# Designing a minibinder for an SCP-2 sterol transfer family protein

The target is an SCP-2 sterol transfer family protein from Bacillaceae.

Target sequence: MSEQLLVDWKRRLENRDDLLHLYERKHLNIIVNVEDFSAWIEIHSGIVELHADSQSLSTVSLHVKATKDIAVKLFNGERKLTMFPAELASWKGRYSDCLLFETLLYLP

Starting binder sequence: QPVYIEDPNGNIFYIEDEDDVEDIEEILKFRLALERERAPDGESREYYEREFRRQLEEVRAAAEAAQ

This is the structural model for those sequences.
């Protein structure tokens, strides 16, 4: 179920050609920890890749932690990442990376 | 040197240099354009514009402090 959530999000994002210019020249390694699982997302050269574990990522750009219910809302684009209390959804990393990821979550 | 910012929810993040500021400004401008198109009324549109200005001023102040 969680894997399908990410696959569906990735598909929606890839169908948004108007967003491509925001991330096509970026290389981001994002870890999202959700209660009992983790998602490892690499964005590079305009491609979004979902990894089986963090060991395939070279350097972590952004670390996001969320409860399961909140993660569902985030990947479905229902709420903005930065609008949650830290106990429900928190992040650590470069501000530009956080805003970029938020945008790629929210707008597709 | 990076400038660290704490948001109202207690998250800590940073701005490393002026390239980060440029990236932030580009993202904010793009989001404002889309949010204005999707706004259900003029009150919502004005809210999005005020938030954009507030965020941009915050980022510029942080970048100035980093110098």
């Amino acid at each position: 179920m969680s894997e399908q959530l990410l696959v569906d999000w990735k598909r929606r994002l890839e169908n948004r050609d108007d967003l491509l210019h925001l991330y096509e020249r970026k290389h981001l390694n994002i870890i999202v920890n959700v209660e009992d699982f983790s998602a490892w997302i690499e964005i590079h050269s305009g491609i979004v890749e979902l990894h089986a574990d963090s060991q395939s990522l070279s350097t972590v750009s952004l670390h996001v932690k969320a409860t399961k219910d909140i993660a569902v809302k985030l990947f479905n684009g229902e709420r903005k990442l930065t609008m949650f209390p830290a106990e429900l959804a928190s992040w650590k990393g470069r501000y530009s990376d956080c805003l970029l990821f938020e945008t790629l979550l929210y707008l597709p | 040197q990076p400038v660290y910012i704490e948001d109202p929810n207690g998250n800590i993040f940073y701005i490393e240099d002026e390239d980060d500021v440029e990236d932030i400004e580009e993202i904010l401008k793009f989001r404002l354009a889309l949010e204005r198109e999707r706004a259900p009324d003029g009150e919502s549109r004005e809210y999005y514009e005020r938030e954009f200005r507030r965020q941009l001023e915050e980022v510029r102040a942080a970048a100035e402090a980093a110098q």

All structures and binding effects described here are computed, and none has been measured.

## 1. D20Q and F30M

What happens when the binder's first helix takes D20Q and F30M?

Result: The pair is predicted to be tolerated, with no clear gain, so the starting design remains the parent. Q20 gives up the salt bridge to target R94 but hydrogen-bonds to target S96. M30 still lies against target H21 and L22, though it loses L19. A flexible, greasy methionine can apparently do much of the aromatic ring's job.

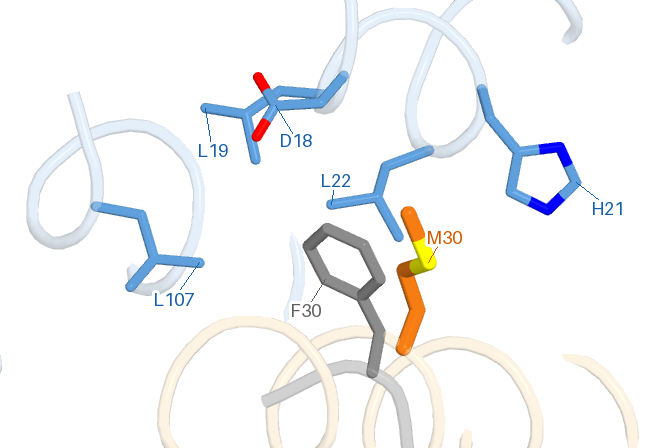
F30M near target L19, H21 and L22, with the old side chain in gray, the new one in orange and target residues in blue. The close-ups each come from a single predicted structure, whose polar contacts are dashed; the text goes by what most predictions agree on, which may be fewer bonds.

## 2. I5T and I27L

How does the binder fare with I5T in its first strand and I27L in its first helix?

Result: This variant ranks higher and becomes the parent. I27 touches target L99 and L100, whereas L27 also reaches L22 and T103. Leucine branches farther from the backbone, which may suit this largely hydrophobic patch. T5 loses only a faint contact with target Y95, and binder I12 gains a backbone hydrogen bond to target G93. The fuller packing is a plausible cause, though neither mutation is tested alone.

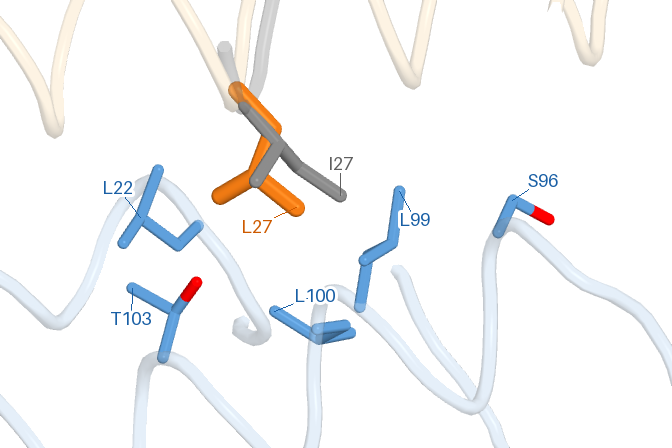
I27L with target L22, L99, L100 and T103.

## 3. Y14R, I15M, I24L and E51L

What follows from Y14R in the second strand, I15M just after it, and I24L and E51L in the helices?

Result: Computed binding goes down sharply, and the parent stays. R14 keeps the backbone hydrogen bonds to target G93 and Y95 but brings a positive charge close to target R94. M15 and L24 keep their predecessors' partners, and L51 gains contact with target M83. Repulsion from R94 is the likeliest visible cause, although the other mutations may contribute.

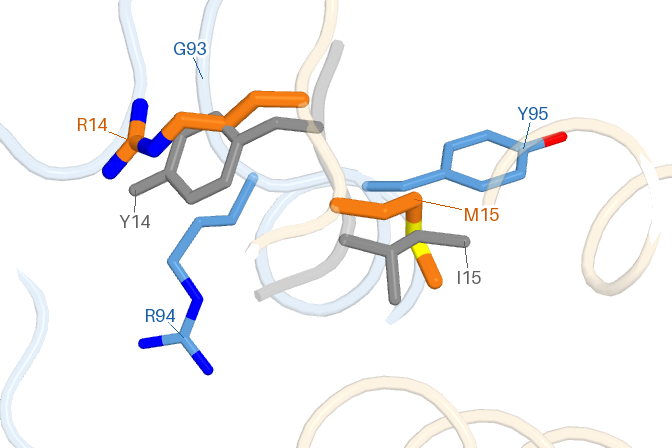
Y14R and I15M beside target G93, R94 and Y95.

## 4. L27G and L28I

What do the neighboring mutations L27G and L28I do in the first helix?

Result: The variant ranks far lower and is set aside. The model cannot place it reliably on the target, so its contacts are unknown. In the parent, L27 rests against target L22, L99, L100 and T103, while L28 makes no lasting contact. Glycine removes that side chain and tends to destabilize helices, making L27G the stronger suspect.

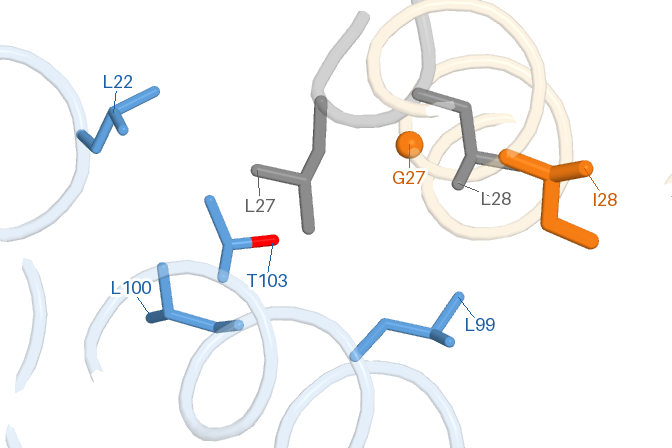
L27G and L28I, shown with target L22, L99, L100 and T103.

## 5. N9Q and Q55N

How does the prediction respond to N9Q in the loop between the strands and Q55N in the second helix?

Result: The variant comes out ahead in the prediction and is the new parent. N9 hydrogen-bonds to the backbone of target T82, F84 and A86 and touches P85, yet Q9 only grazes that loop. N55 loses the glancing contacts of Q55 with target T82, L99 and E102. These losses do not explain the gain.

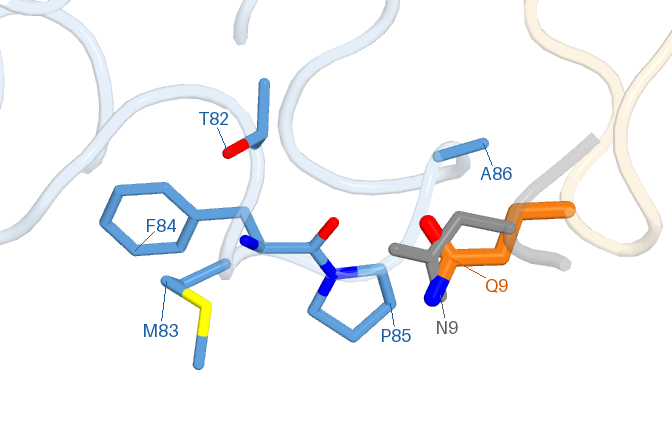
N9Q beside the target stretch from T82 to A86.

## 6. R31V and L34N

What if the first helix carries R31V and L34N?

Result: The pair is predicted to be damaging and is not kept. R31 forms a salt bridge with target E102 and a hydrogen bond with T103, despite lying near the like-charged K80. V31 touches target T103 and Y106 but can make neither polar bond. N34 settles against target L107, which L34 only brushes. Binder E51 also loses its salt bridge to target K80. The lost polar bonds may outweigh the relief from repulsion.

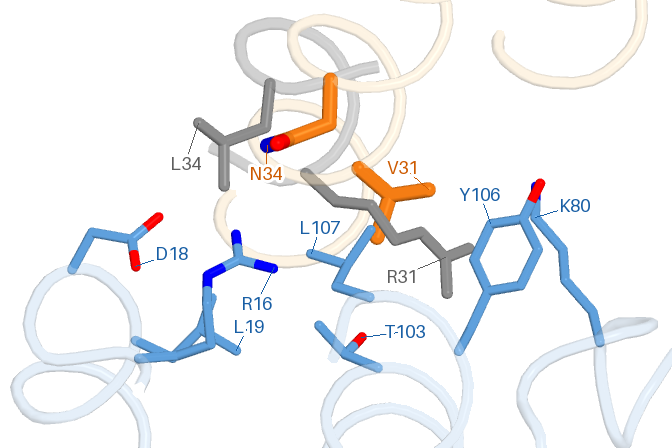
R31V and L34N near target K80, T103, Y106 and L107.

## 7. Q9M and I24S

Where do Q9M in the loop and I24S in the first helix leave the design?

Result: By the model, this variant is less likely to bind, so the parent stands. M9 regains contact with target P85 and a backbone hydrogen bond to A86. However, I24 sits snugly against target Y95, S96 and L99, and the small, polar S24 hardly reaches them. Losing that hydrophobic cover probably costs more than the loop recovers.

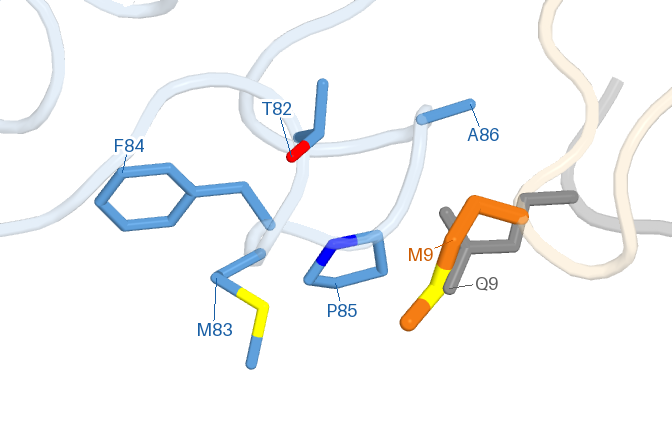
Q9M next to target F84, P85 and A86.

## 8. Y4W, I12P, R31Q and L34H

What is the effect of Y4W near the N-terminus, I12P in the second strand, and R31Q and L34H in the first helix?

Result: Computed binding goes up, and this variant becomes the parent. Q31 trades the salt bridge for neutral hydrogen bonding to target K80, E102 and T103. Its amide both donates and accepts, which suits a site holding opposite charges. H34 rests on target L107, and the larger W4 extends from target K92 to G93. P12, lacking a backbone NH, loses the hydrogen bond to target W91 but keeps the one to G93. Binder F30 also gains contact with target L107. No single mutation can be given the credit.

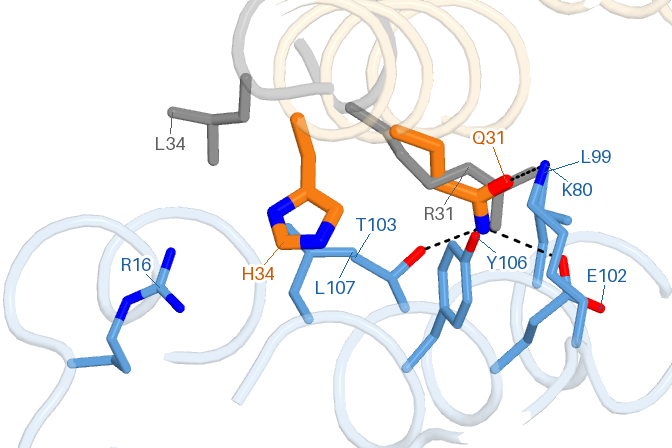
R31Q and L34H with target K80, E102, T103 and L107.

## 9. Y14W, F30V, H34W and Y47N

How does Y14W in the second strand combine with F30V, H34W and Y47N in the helices?

Result: The variant falls far behind in the prediction and is dropped. F30 spans target L19, H21, L22 and L107, but V30 reaches only L22. W14 preserves the tyrosine's contacts, W34 adds target Y106, and N47 loses a faint touch on target M83. The uncovered patch at position 30 is the clearest loss, though it may not be the only cause.

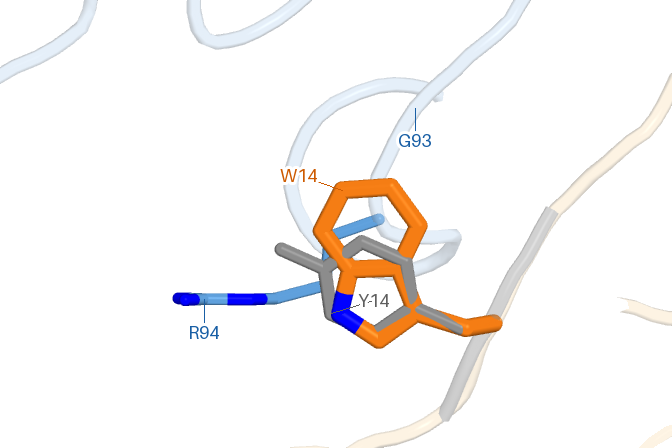
Y14W beside target G93 and R94.

## 10. E26R and E35D

What comes of E26R and E35D, both in the first helix?

Result: Computed binding is essentially unchanged, and the parent is retained. Position 26 only skims target H21 and L22 with either charge. D35, though shorter than glutamate, keeps the salt bridge to target K80 and still hydrogen-bonds to and touches Y106. Either acid seems able to serve here.

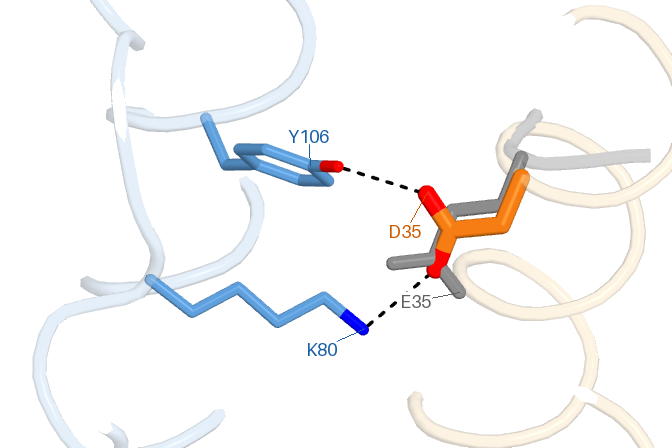
E35D with target K80 and Y106.

## 11. E16P and F30I

What happens with E16P in the loop after the second strand and F30I in the first helix?

Result: The pair is predicted to be severely damaging and is discarded. P16 loses the salt bridge to target R94, and binder P12 and Y14 lose their backbone hydrogen bonds to target G93, perhaps because proline distorts the end of the strand. I30, like V30 earlier, touches only target L22. Branching close to the backbone may suit this site poorly, but either mutation could drive the drop.

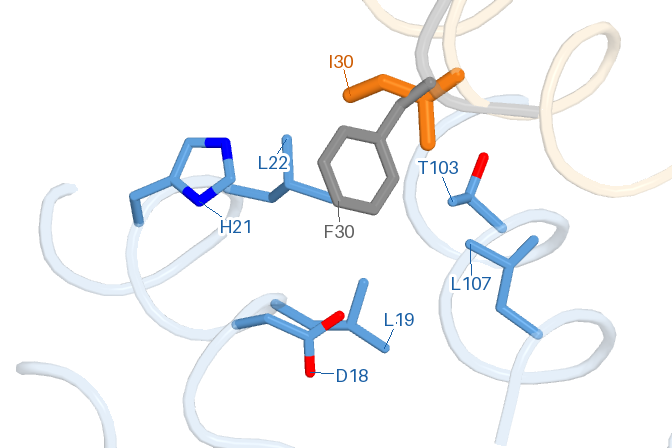
F30I near target L19, H21, L22 and L107.

## 12. F13V and R38Q

How does the binder respond to F13V in the second strand and R38Q in the first helix?

Result: It ranks lower, so neither mutation is carried forward. F13 lies against target W91 and Y95, while V13 retains only Y95. Binder N11 and P12 also lose hydrogen bonds to the target's backbone, although binder D7 gains one to W91. Position 38 makes no lasting contact in either form, which points to the missing aromatic ring as the likely cause.

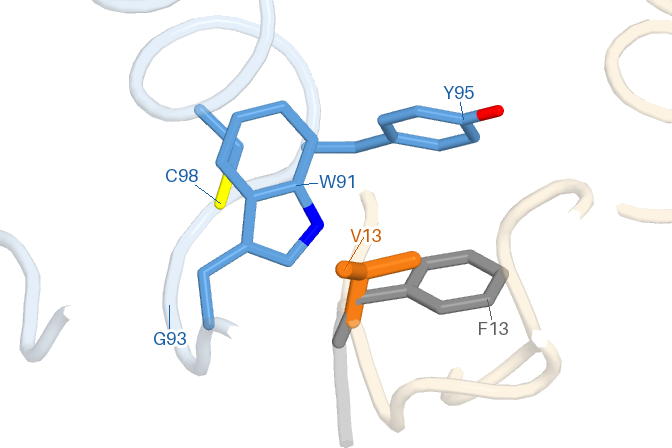
F13V with target W91, G93 and Y95.

## 13. P12D, F13H, E26L and Q31N

What do P12D and F13H in the second strand do alongside E26L and Q31N in the first helix?

Result: The model makes this variant much less likely to bind, and the parent stays. The shorter N31 still hydrogen-bonds to target T103 but no longer to K80 or E102. D12 and H13 keep the same partners, though histidine is a more polar neighbor for target W91 and Y95. L26 gains contact with target L22. Shorter reach at 31 and added polarity in the strand may both hurt.

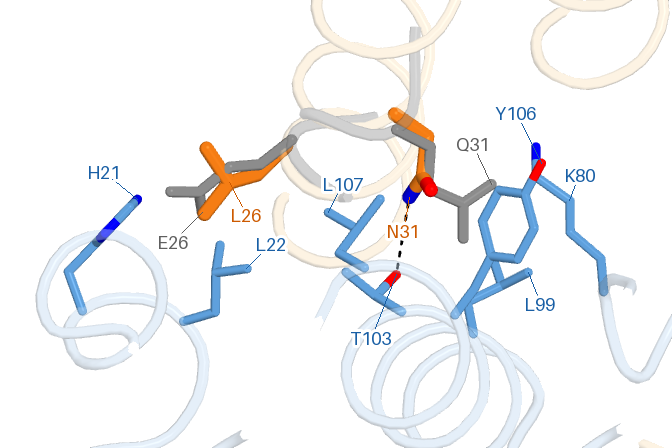
Q31N and E26L near target L22, K80 and T103.

## 14. D23E and S44E

What is the outcome of D23E in the first helix and S44E in the second?

Result: Computed binding goes down, and the variant is set aside. E23 keeps the salt bridge to target K26 and adds contact with S96, while position 44 has no steady partner before or after. The contacts offer no explanation for the decline.

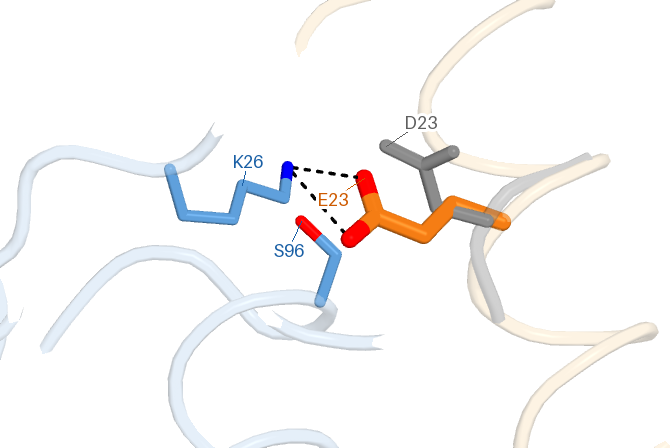
D23E with target K26 and S96.

## 15. N11S and L27A

How do N11S in the second strand and L27A in the first helix fare together?

Result: They come out behind in the prediction and are not kept. S11 preserves the asparagine's contacts with target W91 and adds a hydrogen bond to it. A27 touches target L99 but loses L22, L100 and T103. As with glycine, the small side chain probably leaves this patch underfilled.

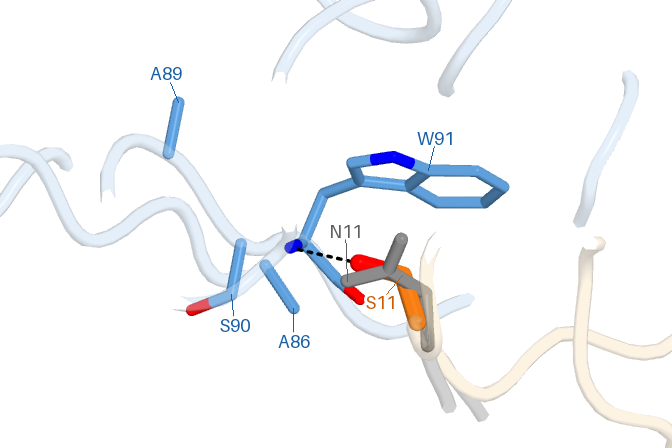
N11S near target S90 and W91.

## 16. D20A and E57D

What follows from D20A in the first helix and E57D in the second?

Result: The variant ranks about level with the parent, which is retained. A20 loses the salt bridge to target R94 and the hydrogen bond to S96, and position 57 has no lasting contact either way. Binder E16 now lies against target R94 and may compensate. Together with D20Q, this suggests that the charge at 20 is dispensable.

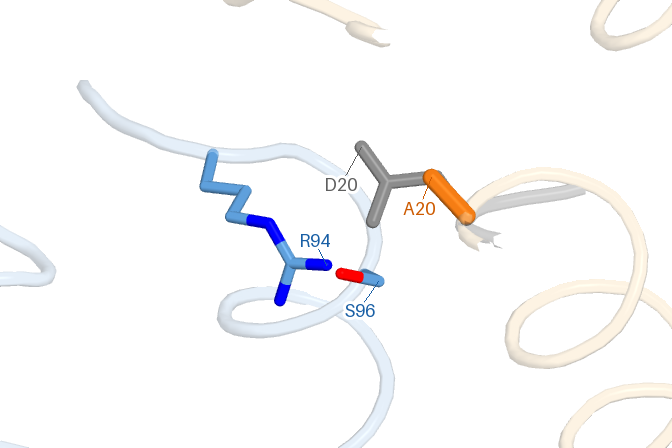
D20A beside target R94 and S96.

## What this target wants from a binder

The best design is variant 8, carrying Y4W, I5T, N9Q, I12P, I27L, R31Q, L34H and Q55N. It ranks far higher than the starting design, and its interface is predicted with confidence.

Final binder sequence: QPVWTEDPQGNPFYIEDEDDVEDIEELLKFQLAHERERAPDGESREYYEREFRRNLEEVRAAAEAAQ

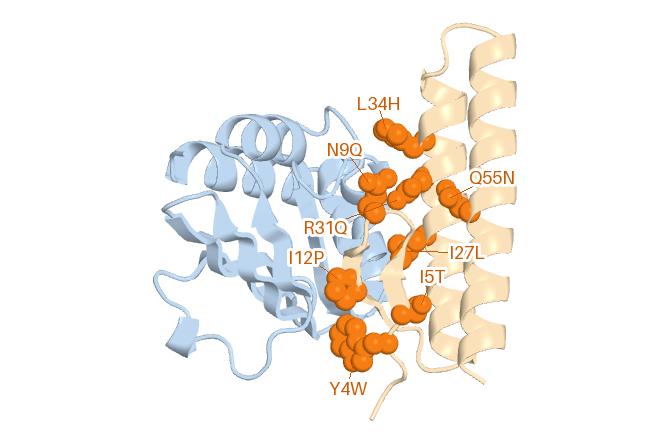
The final complex, with the target in pale blue, the binder in pale orange and side chains that differ from the start as orange spheres.

The predictions favor a binder strand, residues 11 to 14, that hydrogen-bonds to the target's backbone from W91 to Y95, with phenylalanine at 13 against target W91 and Y95. Beside it, they favor substantial hydrophobic side chains on the first helix: I24 against target Y95 and L99, L27 among target L22, L99, L100 and T103, and phenylalanine or possibly methionine at 30 over target H21 and L22.

Around this core, the favored design has Q31 reaching target K80, E102 and T103, with W4 on target K92 and H34 on target L107. Its acids at 16, 23 and 35 pair with target R94, K26 and K80, respectively. Position 20 appears permissive, and 35 accepts either acid.

The predictions argue against small residues at 24 or 27, valine or isoleucine at 30, valine or asparagine at 31, valine or histidine at 13, arginine at 14 and proline at 16. Every variant combines mutations, so each of these preferences is an inference.